User: Which surface of this bacterial antitoxin does the 86-residue minibinder cover?

Target: MKSMSAKEAKNGFGLLLDTARAEPVVIEKHGRPVVVVLSVEQYQRLTGDKEDRTTEMPEGQPAKT

Starting binder: SKKRYEFVLILNKNYPYDDDDDNTLSFKGDFKPDSGGSKPASPSIEIEKKDEPIRATATDSDGNPAPVKVTQDKNGNWVIFFVFED

This is the structural model for those sequences.
């Protein structure tokens, strides 16, 4: 997980978003986390599939025998 | 055709407790996606925390409004979904 200051995030929004595509980025002010930026896919994985019931995942996955 | 970039921005519910930016978070900058034909994406997002619920707007690199959704998680943190197409 990466971190950036609020000033860095404002000055480099493109870098922030590009980094957030790969891993969650925490934005800090005075050493305190104030914002987390991440992709929707990362958000769904971190919140544990229960976001929106996570029912769309591999419904056609064959059972192992 | 256009690429779709989807992001989630989670604001700590204690965020307004700050001395530098009381009401507004504003982000703007160039985003370098894959090699594009027309222009590099330059998304911006502005979040205003003046009242509840917070307000958020986003603009794509062409100056068009980008979709934004504001909600809260079970802990009361603000969860902002925004999408840019390029």
């Amino acid at each position: 997980m990466k971190s950036m200051s609020a000033k860095e995030a404002k000055n480099g929004f493109g870098l922030l978003l590009d980094t957030a595509r790969a891993e969650p980025v925490v934005i800090e002010k005075h050493g305190r986390p104030v914002v987390v930026v991440l992709s929707v896919e990362q958000y769904q994985r971190l919140t544990g599939d229960k976001e929106d019931r996570t029912t769309e995942m591999p419904e056609g996955q064959p059972a192992k025998t | 055709s256009k690429k779709r970039y989807e992001f989630v921005l989670i604001l700590n519910k204690n965020y307004p407790y700050d001395d530098d930016d009381d009401n507004t978070l504003s982000f703007k900058g160039d985003f370098k996606p894959d090699s594009g034909g027309s222009k590099p994406a330059s998304p911006s997002i502005e979040i205003e925390k003046k009242d509840e619920p917070i307000r958020a707007t986003a603009t794509d690199s062409d100056g068009n409004p980008a979709p934004v959704k504001v909600t809260q998680d079970k802990n009361g943190n603000w969860v902002i979904f925004f999408v840019f197409e390029d």

Model: It covers a strand edge and the neighbouring helical face. The binder's first strand pairs with the target backbone at V36, L38 and V40, while its aromatic side chains meet target F13, L17 and Y43. All structures and outcomes here come from computation, and none is measured. Each step alters the template, meaning the best design so far.

User: What do V8S, D21P and K28S do together?

Model: Predicted binding is unchanged. Binder S8 keeps the backbone hydrogen bond to target L38 but leaves V40, and binder P21 gives up salt bridges to target K10 and K29. Binder position 28 stays marginal. New contacts elsewhere may compensate, and the template stays.

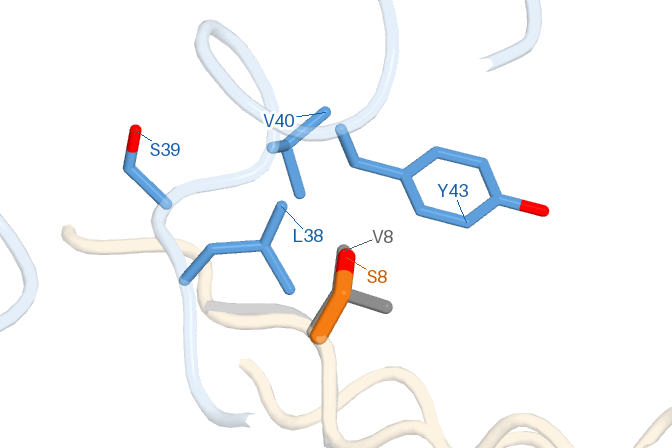
V8S is shown by target L38, V40 and Y43, with the old side chain gray, the new one orange and target residues blue. Each close-up shows one of several predicted models, with close polar atoms joined by dashes; some don't hold up in repeat predictions, and the text doesn't count them.

User: And Y15M?

Model: It ranks about the same and is not kept. Methionine rests on target V34 as tyrosine does, so this loop contact seems not to require a ring.

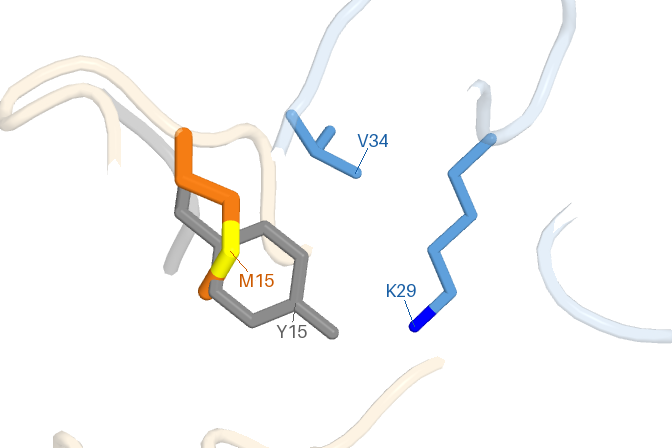
Y15M is shown with target K29 and V34.

User: What about D19E with D86N?

Model: Computed binding goes up, and both swaps enter the template. The contacts do not explain why: binder loop residue 19 loses a faint touch on target H30, and terminal residue 86 has no lasting contact in either form.

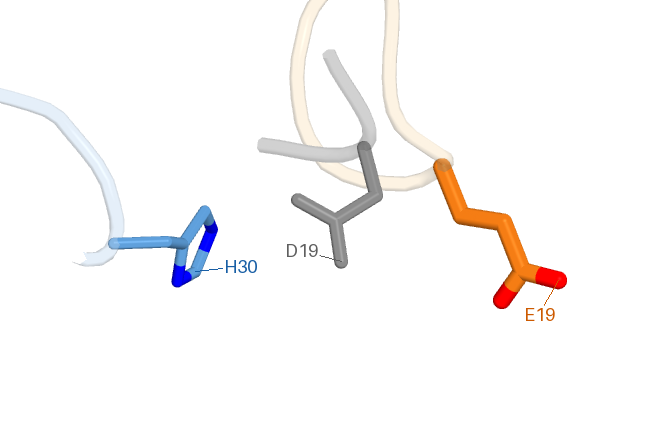
D19E is shown with target H30.

User: How do G29M and P43M fare?

Model: Predicted affinity falls, so both loop swaps are dropped. Binder M29 reaches target F13 and L17, while M43 loses proline's light touch on them. The binder also loses a backbone bond to target V34 and a salt bridge to K29, perhaps because the added bulk disturbs its fit.

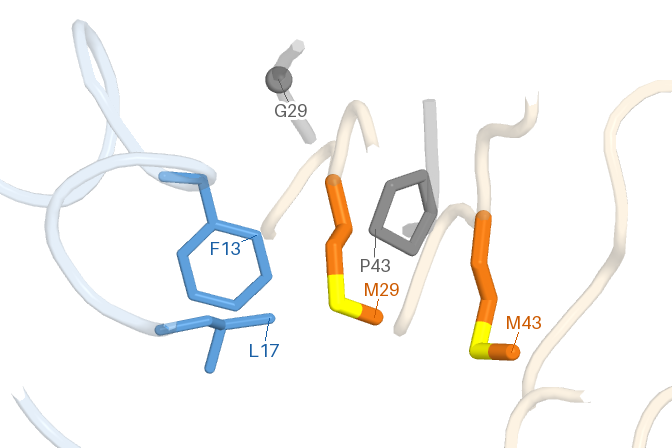
G29M and P43M are shown with target F13 and L17.

User: What does I10Y do in the first strand?

Model: Computed binding holds level, and isoleucine stays. Tyrosine preserves the backbone bond to target V36 and contact with Y43 but leaves L38, so the larger ring offers no evident advantage.

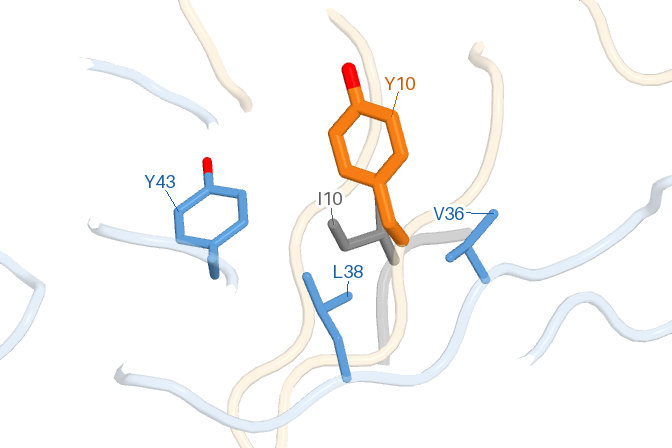
I10Y is shown with target V36, L38 and Y43.

User: What happens with L9R and F31D?

Model: The design ranks far lower and is discarded. In the template, binder L9 lies against target V35 and V37, and binder F31 against target G14, L17, D18 and R21. Charges probably suit these largely nonpolar contacts poorly, but the variant cannot be placed reliably, and neither swap can be blamed alone.

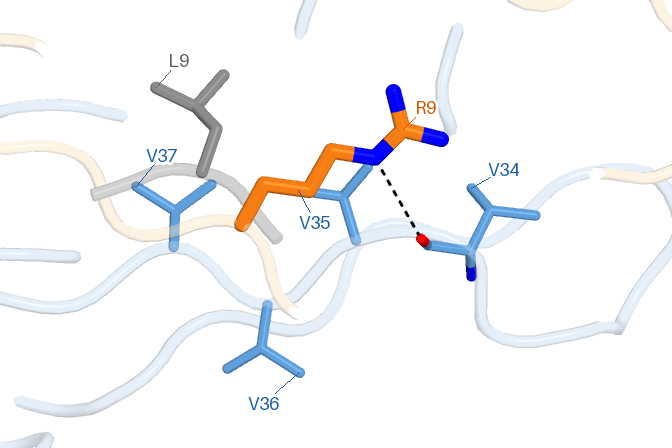
L9R is shown with target V34 through V37.

User: And V8A, I45L and K69R?

Model: Predicted binding is improved, and all three carry forward. Binder A8 keeps its backbone bond to target L38 and contact with Y43, while shedding packing against L38 and V40. Binder L45 settles onto target F13, which isoleucine only grazes, and binder R69 makes no stable contact. Binder F27 also reaches target L16. A closer fit on the helical face may help, though no swap is isolated.

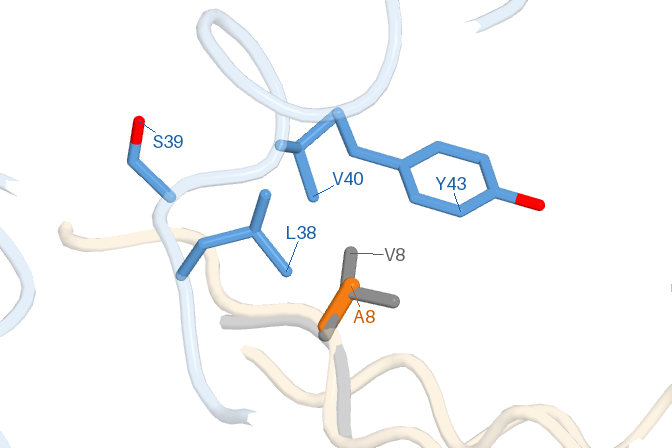
V8A is shown with target L38, V40 and Y43.

User: What follows from A8Y, K28M and V79F?

Model: Computed binding goes down, so the template stands. Binder Y8 adds contact with target V40, and binder M28 gains a backbone bond to target K10. However, both new rings meet target Y43, the binder shifts, and its F81 loses that residue. Crowding is a plausible cause.

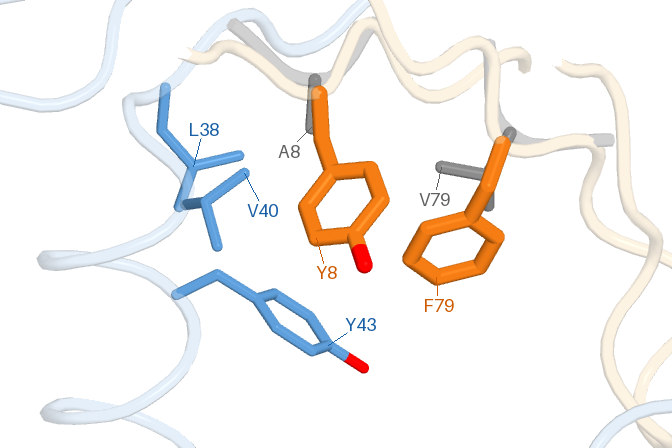
A8Y and V79F are shown by target L38, V40 and Y43, with the old binder overlaid on the new pose.

User: How about L9M with P16I?

Model: Predicted affinity is steady, and neither is kept. Binder M9 covers target V35 and V37 as leucine does, suggesting that another flexible nonpolar chain fits. Binder I16 loses only proline's slight contact with target V34.

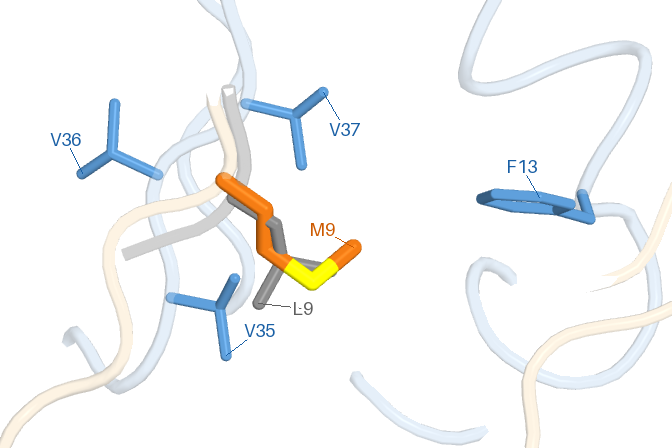
L9M is shown by target F13, V35 and V37, with the old binder overlaid on the new pose.

User: What do Y15S and L45I give?

Model: Predicted binding is reduced, and both are rejected. Binder S15 retains target V34 but loses tyrosine's reach to R32 and P33. Binder I45 still meets target F13, while binder F27 leaves target L16. Either loss of packing could matter.

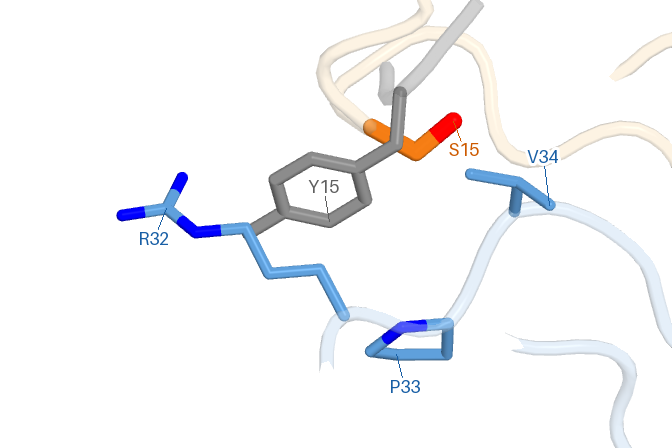
Y15S is shown with target R32, P33 and V34.

User: And the step with N12Y and P43M?

Model: It ranks alongside the template, which stays. Binder Y12 trades a hydrogen bond to target P33 for packing on P33 and V36, and binder M43 meets target F13 more fully. Extra contact from these loops brings no predicted gain.

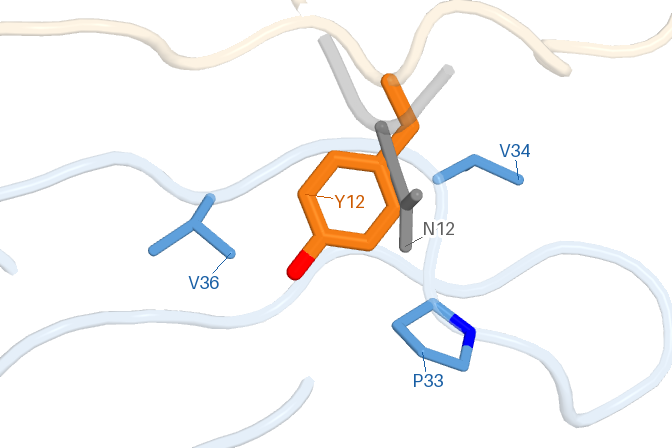
N12Y is shown with target P33, V34 and V36.

User: What does K28S do alone?

Model: Predicted binding is unchanged, so lysine remains. Serine forms backbone bonds to target K10 and F13, which lysine only skims, but these do not lift the ranking.

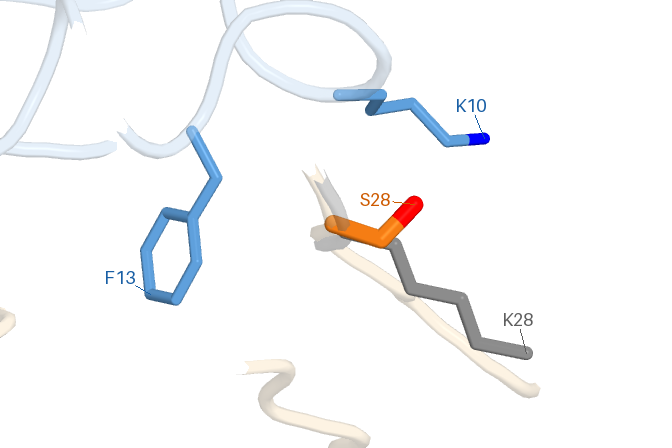
K28S is shown with target K10 and F13.

User: What about F27N and F81Y?

Model: Predicted affinity falls, and the pair is dropped. Binder F27, on the second strand, fills a nonpolar patch of target A9, F13, L16 and I27. Asparagine instead bonds to the target backbone at F13 and G14, and the binder moves. Binder Y81 keeps target V40 and Y43, so losing the ring at 27 is the likelier cause.

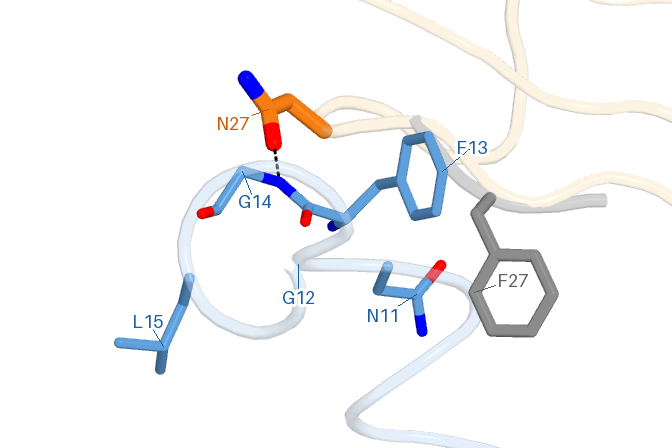
F27N is shown by target F13 and G14, with the old binder overlaid on the new pose.

User: How do E6M, D18Y and K28D fare?

Model: They rank lower and are set aside. Binder M6 keeps its backbone bond and packing with target V40, and binder D28 remains peripheral. Binder Y18 loses aspartate's salt bridge to target K29, which may account for the decline.

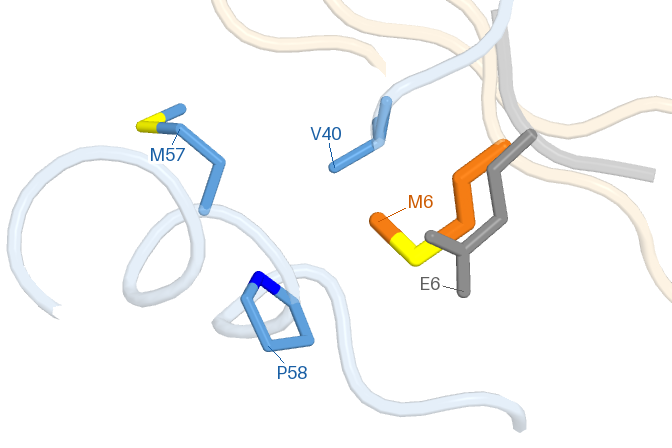
E6M is shown by target V40, M57 and P58, with the old binder overlaid on the new pose.

User: And F31W?

Model: Predicted affinity rises, and the swap joins the template. Before it, this loop's phenylalanine lies against only target G14. Tryptophan covers G14 and L17 and hydrogen-bonds to target D18. Its broader ring and NH donor appear to suit a nonpolar surface bordered by an acid.

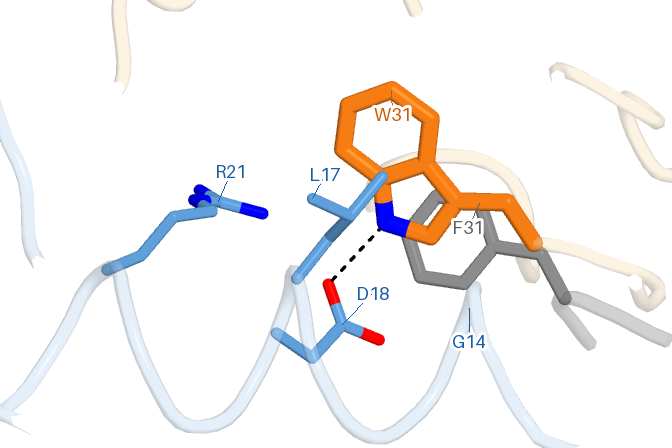
F31W is shown with target G14, L17, D18 and R21.

User: What does K28S do on this template?

Model: Computed binding stays level, and the swap is not kept. Both residues now make backbone bonds to target K10 and F13, so the side chain seems to matter little.

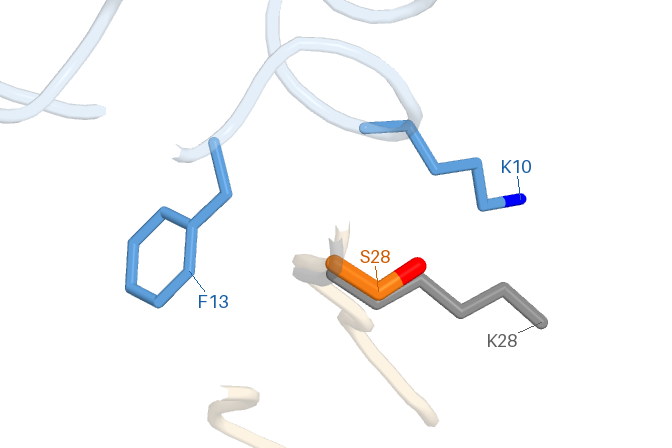
K28S is shown beside target K10 and F13.

User: Which design is best overall?

Model: The one carrying V8A, D19E, F31W, I45L, K69R and D86N ranks far higher than the start, with a confidently predicted interface.

Its sequence: SKKRYEFALILNKNYPYDEDDDNTLSFKGDWKPDSGGSKPASPSLEIEKKDEPIRATATDSDGNPAPVRVTQDKNGNWVIFFVFEN

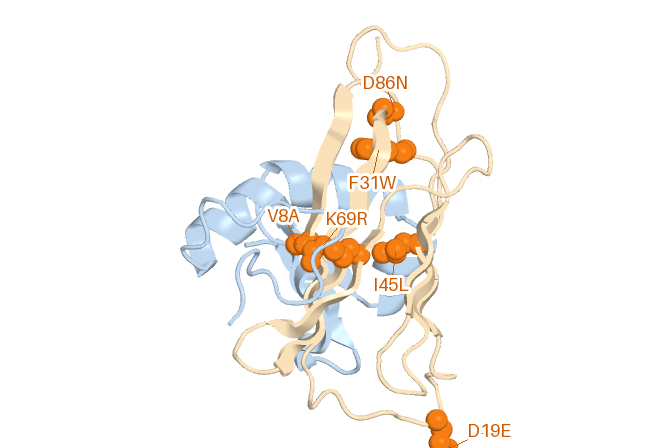
The final complex shows the target in pale blue, the binder in pale orange and the changed side chains as orange spheres.

User: What does this target want from a binder?

Model: The predictions favor a strand that pairs through binder positions 6, 8 and 10 with target V40, L38 and V36. A small side chain at 8 and leucine or methionine at 9 suit it, while binder I10, V79 and F81 surround target Y43.

On the helical face, they favor binder F27 and L45 against target F13, and tryptophan at 31 beside target L17 and D18, the only gain traced to a single swap. An acid at binder 18, facing target K29, also seems useful.

The warnings come from combined swaps and are less certain: avoid charges at binder 9 and 31, small polar replacements for the rings at 15 and 27, bulk at 29, and large rings at both 8 and 79.